Engineer: The target is a DUF6894 domain-containing protein from Hyphomicrobiales.

Target sequence: MPRYFFATRVGADLLPDPEGRTLRDADEAWEVARNLIREVLRESGPTSRLLSAILEVTDEAGEIVFEFPFSEAVVPPGEPGGTLH

Starting nanobody, numbered sequentially along the chain: QVQLQESGGGLVQAGGSLRLSCTTSGFSFLLIGSSWFRQAPGEEREFVGAINNIDGDTDYADSVKGRFTISRDNAKNTFYLQMNSLKTEDTAVYYCAKSWYWDIVTDEDEMLYWGQGTQVTVSS

Computed backbone of the complex, before any changes:
């Protein structure tokens, strides 16, 4: 199973993920990222700092698998294009 | 599972110093808040201090300000409590904890994960 690394960028600050996590595939990594980002935004409130954050997910080779802006995890009621899956 | 493990506790003379470490393992991304709490025998657990692991902002309980310093090493998934000028009143089990909040919170009920605790004993 592949290992993925979940680094968070907020402006000039970077929170690395030194251990990473073994997941089934990139689709699972995306679902994990989305669900945890939504939970953080729910618990902390969608502050301007958190809404400007970008999750950078890489593989063991250091290649970017996907980037997930935190602002894209916030889905206003009634917006049809904001939901994945 | 996310696991937190404290280390560095022990016996120290009053006026001495001790450095505690808390290492996070498991899937711990977005655990932004890193906190220390302590519990003396027969007392409620109390907030000691915290750091925001992203921007490095800190806050401390009044009883430890100027004596205790919290720092982090994000590359090692570790944060620390440097305790100087120790007093017998600092004798307690020290716990590390993690939360998701950007702003520092001092309420133990807001912590998501806890370490098992490490004993610090300050002798006179």
């Amino acid at each position: 199973m592949p290992r993925y690394f979940f680094a968070t960028r907020v402006g000039a600050d970077l929170l690395p993920d030194p251990e990473g996590r073994t997941l089934r595939d990139a689709d699972e990594a995306w679902e994990v990222a989305r669900n945890l980002i939504r939970e953080v935004l729910r618990e902390s409130g969608p502050t301007s700092r958190l809404l400007s954050a970008i999750l950078e997910v890489t593989d063991e080779a250091g290649e970017i698998v996907f980037e997930f802006p935190f602002s894209e995890a916030v889905v206003p009621p009634g917006e049809p294009g904001g939901t994945l899956h | 599972q996310v696991q937190l493990q404290e280390s560095g506790g022990g016996l120290v003379q009053a006026g001495g110093s001790l450095r505690l470490s808390c290492t996070t393992s498991g899937f711990s991304f977005l655990l932004i808040g890193s906190s220390w709490f302590r519990q003396a025998p027969g007392e409620e657990r109390e907030f000691v201090g915290a750091i925001n692991n992203i921007d490095g902002d800190t806050d401390y309980a009044d009883s430890v300000k100027g004596r205790f310093t919290i720092s982090r090493d994000n590359a090692k998934n570790t944060f620390y409590l440097q305790m100087n000028s120790l007093k017998t009143e600092d004798t307690a089990v020290y716990y590390c904890a993690k939360s998701w909040y950007w702003d520092i919170v001092t309420d133990e009920d807001e912590m998501l994960y806890w370490g098992q605790g490490t004993q610090v004993t300050v002798s006179s």

Analyst: Every structure and every effect on binding here is computed rather than measured.

Engineer: The first round makes I54→L/Y101→D in the nanobody. What happens?

Analyst: Predicted binding is about the same, so the starting design stays. In CDR2, leucine keeps isoleucine's contacts with target V10, D13 and L15 and adds L14. In CDR3, tyrosine rests against target S44, whereas aspartate only grazes E43 and S44. Small gains and losses may cancel.

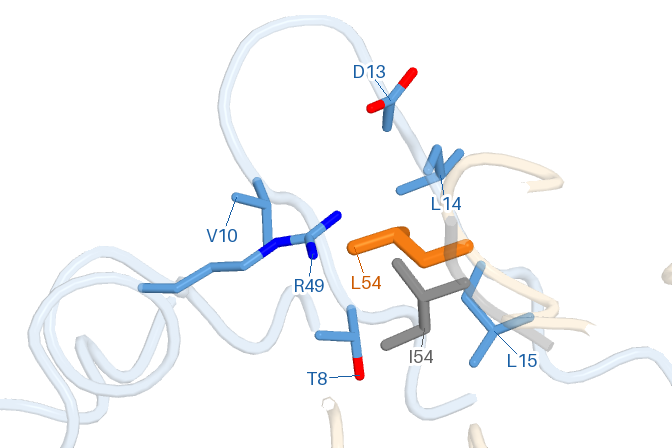
I54→L near target V10, D13, L14 and L15, with the old side chain gray, the new one orange and target residues blue. Each close-up shows one of several predicted models, with close polar atoms joined by dashes; some don't hold up in repeat predictions, and the text doesn't count them.

Engineer: What about F29→D/Y101→L?

Analyst: It ranks lower and is dropped. The variant cannot be placed reliably on the target, so its contacts are unknown. F29 in CDR1 lies against target F6, L36 and L55, and burying a charge there is plausibly costly, though neither mutation is tested alone.

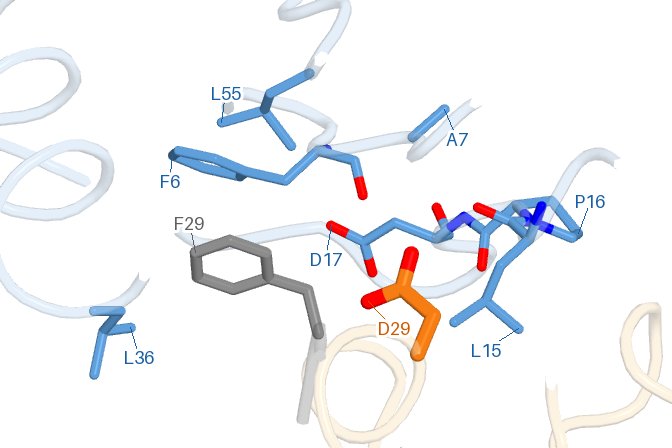
F29→D, overlaid on the earlier design's pose, near target F6, L36 and L55.

Engineer: And N53→L/L112→K?

Analyst: This is predicted to bind more tightly and becomes the best design so far. L112 in CDR3 has no stable contact, but lysine forms a salt bridge with target E43. Position 53 in CDR2 only brushes target L15 either way. The charge pair is a likely contributor, although the binder's W102 also gains packing with target T8 and V40 while losing it with R49.

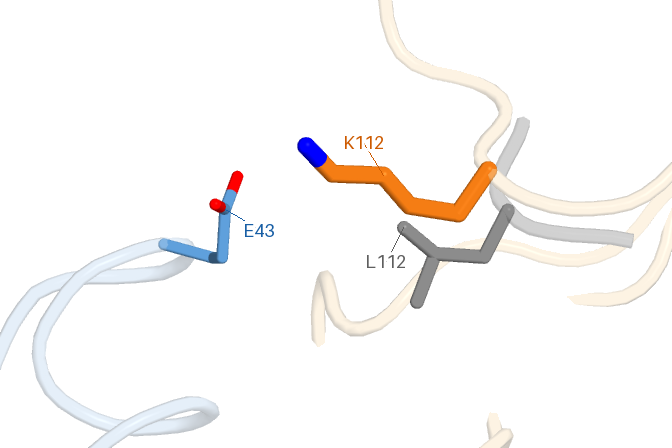
L112→K beside target E43.

Engineer: With those carried forward, how does F29→H/W102→N do?

Analyst: Predicted binding is weaker. Histidine keeps target F6 and D17 but loses L36 and L55. W102 in CDR3 spans target T8, V10, V40, L50, A53 and F70; asparagine retains only L50 and adds a hydrogen bond to T47. That bond probably cannot replace so much nonpolar contact.

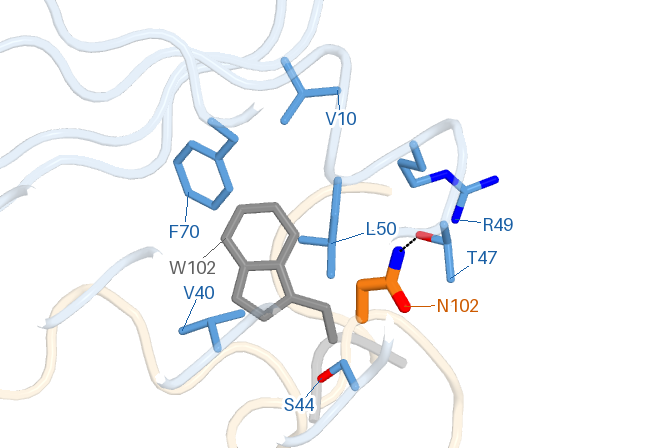
W102→N among target V10, V40, T47, L50 and F70.

Engineer: What does F29→S/G33→I do?

Analyst: It is predicted to strengthen binding, and both mutations are kept. Serine gives up the ring's packing but hydrogen-bonds to the backbone of target F6, while its own backbone bonds to T8. The binder's L30 now reaches target L55. Position 33 in CDR1 makes no lasting contact before or after, but isoleucine might stiffen the loop, so either mutation could be responsible.

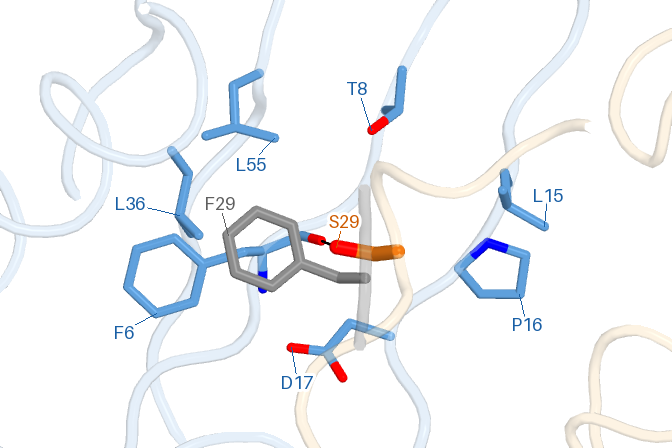
F29→S near target F6, T8, D17 and L55.

Engineer: Next is L53→K/I54→V, both in CDR2.

Analyst: It ranks below the best design so far. Position 53 still touches target L15, and position 54 still meets V10, D13 and L15, so the contacts don't explain the drop. A charge and a smaller side chain may suit this partly nonpolar surface less well.

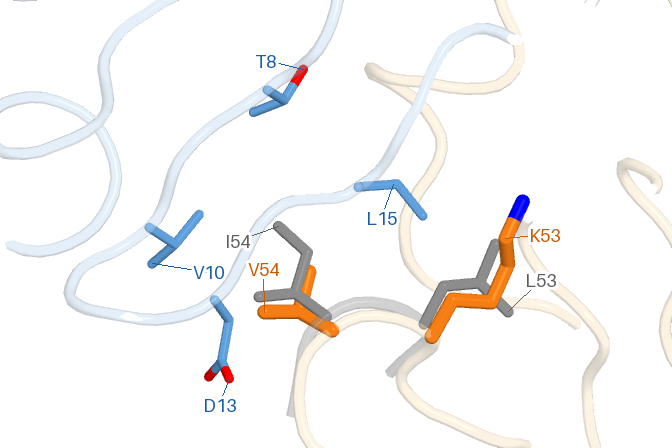
L53→K/I54→V beside target V10, D13 and L15.

Engineer: How about G26→K/L30→Y in CDR1?

Analyst: That is predicted to bind more weakly. Position 26 loses its backbone hydrogen bond to target E19. Tyrosine keeps leucine's contacts with target L36 and V40 but loses I37, L55 and F70, suggesting that the ring fits less well against the helix.

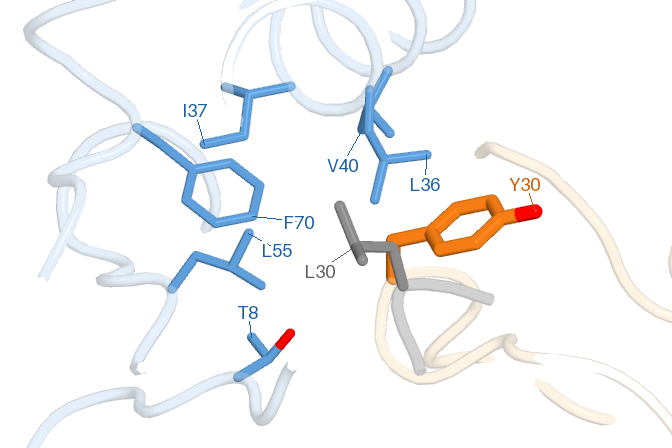
L30→Y near target L36, I37, V40, L55 and F70.

Engineer: And L30→G/Y101→L?

Analyst: Predicted binding is stronger, making this the best design so far. Glycine gives up leucine's packing and only skims target T8, L36 and V40. At position 101, leucine keeps target S44 but loses E43. These losses don't account for the gain. Glycine might relieve crowding or loop strain, but its effect is not isolated.

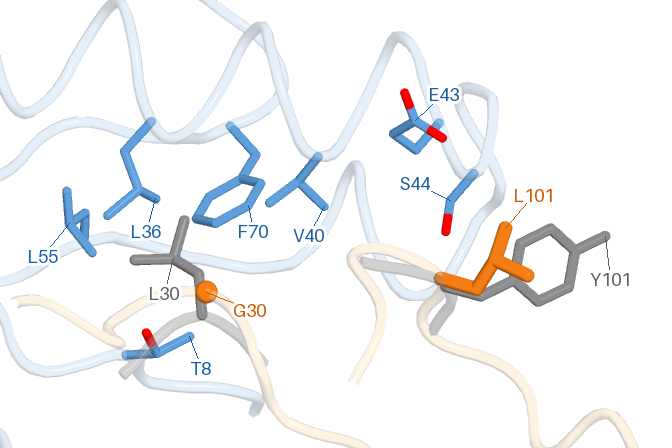
L30→G/Y101→L with target T8, L36, V40, E43 and S44.

Engineer: From that design, what comes of S29→Y/D55→Y?

Analyst: It ranks far lower. Y29 trades serine's bond to the target F6 backbone for one to T8, and lies against F6, L36 and L55. In CDR2, D55 hardly reaches target D13, while tyrosine meets V10 and R49. Meanwhile the binder's F27, I54 and W102 lose target V32, D13 and V10, respectively. The added rings may displace well-seated neighbours.

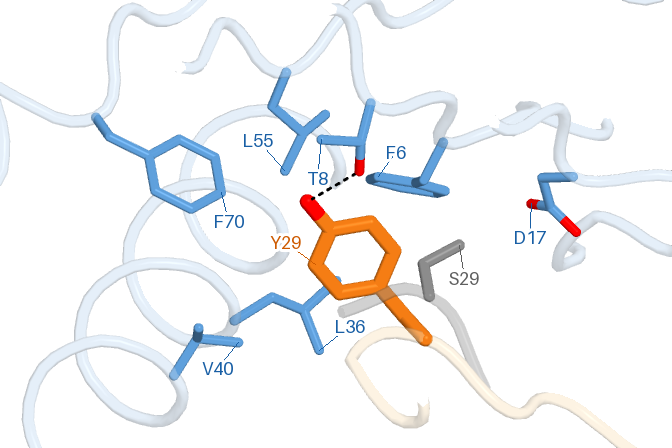
S29→Y near target F6, T8, L36 and L55.

Engineer: What about L53→D/I54→M?

Analyst: The pair is predicted to weaken binding. Aspartate still touches target L15, but puts a charge against a nonpolar side chain. Methionine keeps target T8, V10 and D13 and loses L15. Poorer hydrophobic cover of that leucine is a reasonable reading, and would also fit L53→K/I54→V.

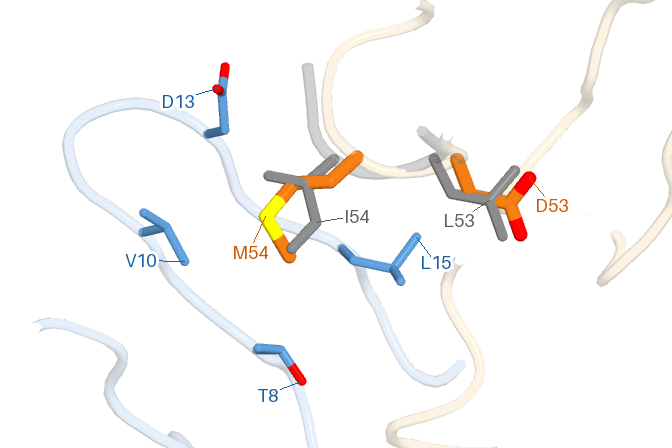
L53→D/I54→M beside target T8, V10, D13 and L15.

Engineer: How does G30→F/W100→T fare?

Analyst: Predicted binding is much weaker. W100 in CDR3 lies along the target helix at E39, V40 and E43, and threonine replaces that broad contact with a hydrogen bond to E43. Phenylalanine packs against target L36 and V40, which glycine only skims, but the binder's F27 loses target V32. Both the missing tryptophan and the added bulk could contribute.

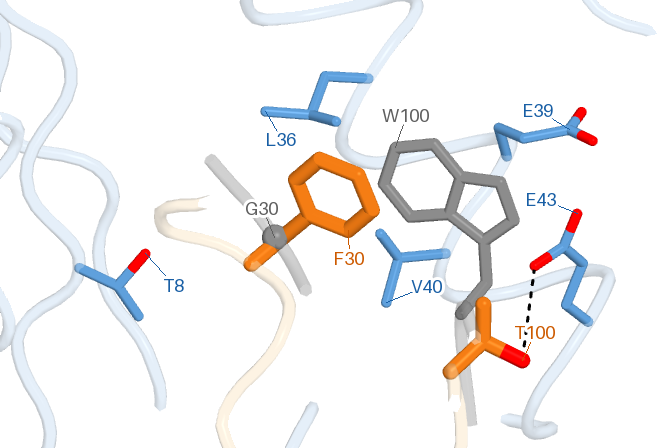
G30→F/W100→T near target L36, E39, V40 and E43.

Engineer: The next round makes F27→E/S29→Y in CDR1.

Analyst: It ranks about level, so the best design so far stands. F27 nestles among target F6, R21, V32 and L36; glutamate exchanges that for a salt bridge with R21. Tyrosine loses serine's bond to target F6, but bonds to T8 and covers L36, V40, L55 and F70. One ring may compensate for the other, so tyrosine at 29 is not always costly.

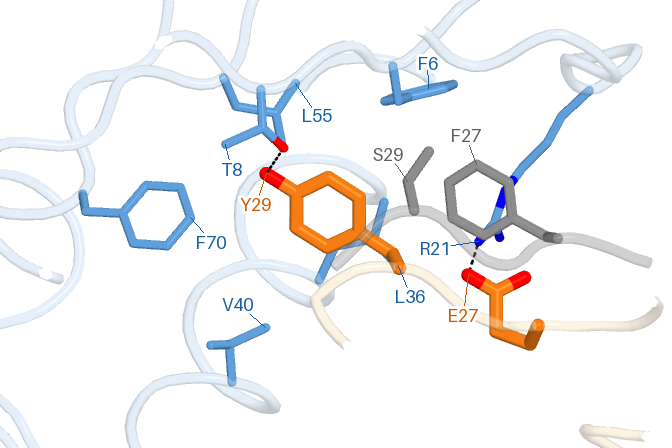
F27→E/S29→Y among target F6, T8, R21, L36 and F70.

Engineer: And G26→D/W102→T?

Analyst: It is predicted to bind far more weakly. Aspartate keeps the backbone bond to target E19 but brings two negative charges together. Threonine retains only target L50 from tryptophan's pocket and loses the backbone bonds to S44 and R49. The salt bridge with target R49 also passes from the binder's D103 to D55. An underfilled pocket and charge repulsion are both plausible causes.

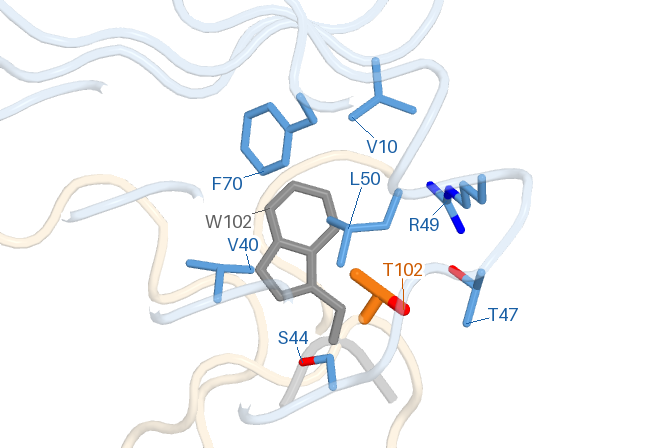
W102→T near target V10, V40, S44, R49 and L50.

Engineer: What happens with S29→A/W102→L?

Analyst: This is predicted to weaken binding greatly. Alanine lacks the hydroxyl that bonds to the target F6 backbone. Leucine touches target V10, R49 and L50 but misses T8, V40, A53 and F70. Being hydrophobic may not suffice at 102 without tryptophan's reach.

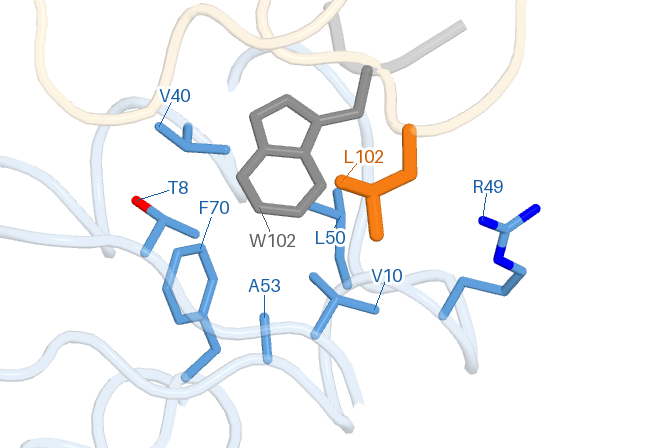
W102→L among target T8, V10, V40, L50, A53 and F70.

Engineer: How about W100→N/W102→L, both in CDR3?

Analyst: It ranks far below the best design so far. Asparagine keeps target E43 but loses E39 and V40. Leucine retains the backbone bond to target S44, yet packs only against R49 and L50. Removing both large rings probably strips too much cover from the surface around target V40.

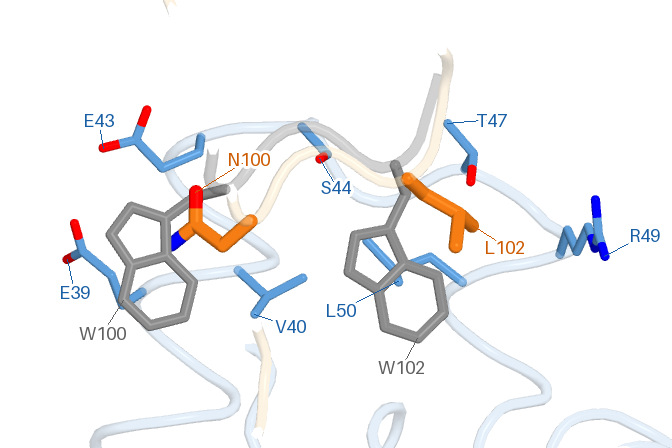
W100→N/W102→L near target E39, V40, E43, R49 and L50.

Engineer: And L101→Y/W102→L?

Analyst: Predicted binding is again far weaker. The restored tyrosine touches target S44 just as leucine does, while packing at 102 shrinks to target R49 and L50. That points toward the lost tryptophan, although the reversal at 101 may also matter. As in the preceding round, the binder's I32 and I54 lose target L15 and D13, respectively.

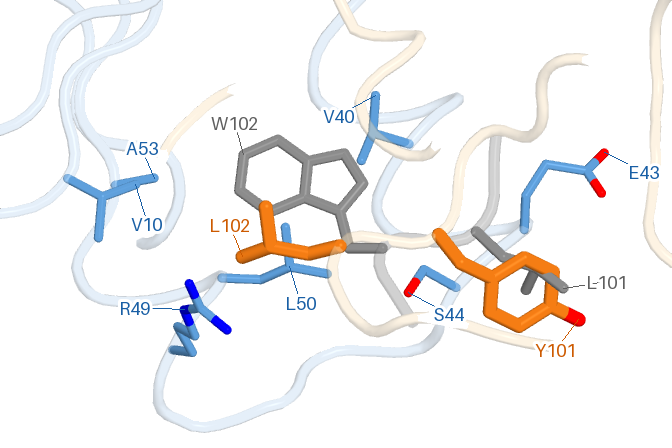
L101→Y/W102→L beside target V10, V40, S44, R49 and L50.

Engineer: Which design is best overall?

Analyst: The one carrying F29→S/L30→G/G33→I/N53→L/Y101→L/L112→K. It is predicted to bind far more tightly than the start, with moderate confidence in the modelled interface.

Its sequence: QVQLQESGGGLVQAGGSLRLSCTTSGFSSGLIISSWFRQAPGEEREFVGAINLIDGDTDYADSVKGRFTISRDNAKNTFYLQMNSLKTEDTAVYYCAKSWLWDIVTDEDEMKYWGQGTQVTVSS

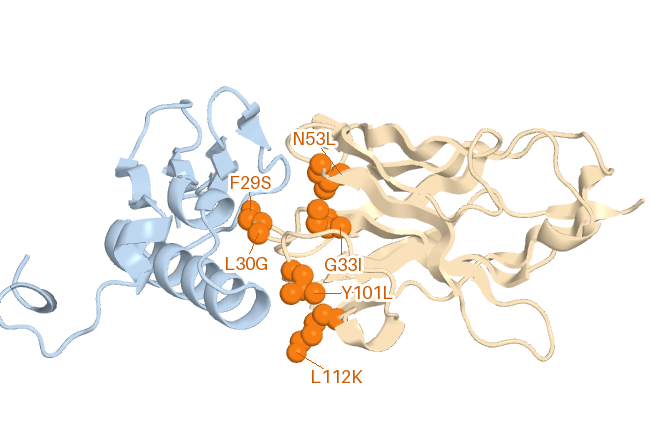
The whole final complex, with the target pale blue, the binder pale orange and side chains that differ from the start as orange spheres.

Engineer: So what does this target want from a binder?

Analyst: The predictions favor large aromatic side chains in CDR3: W102 in the pocket lined by target V10, V40, L50, A53 and F70, and W100 along the helix at E39 to E43. Every variant replacing either ranks lower, usually by a wide margin. Nearby, they favor leucine at 101 and complementary charges, with D103 pairing with target R49. K112 pairs with target E43 when introduced, though that bridge is not a steady feature of the final model.

In CDR2, they favor nonpolar L53 and I54 over target L15. In CDR1, the preferred combination has G26 bonding through its backbone to target E19, F27 covering target F6 and L36, S29 bonding to the target F6 backbone, glycine at 30 and isoleucine at 33. E27 with Y29 is a comparable alternative.

Lower-ranked designs suggest avoiding smaller replacements for the tryptophans, charges at binder positions 26 and 53, aspartate at 29, and aromatic rings at 30 or 55. Because the mutations all come in pairs, each single-position preference remains an inference.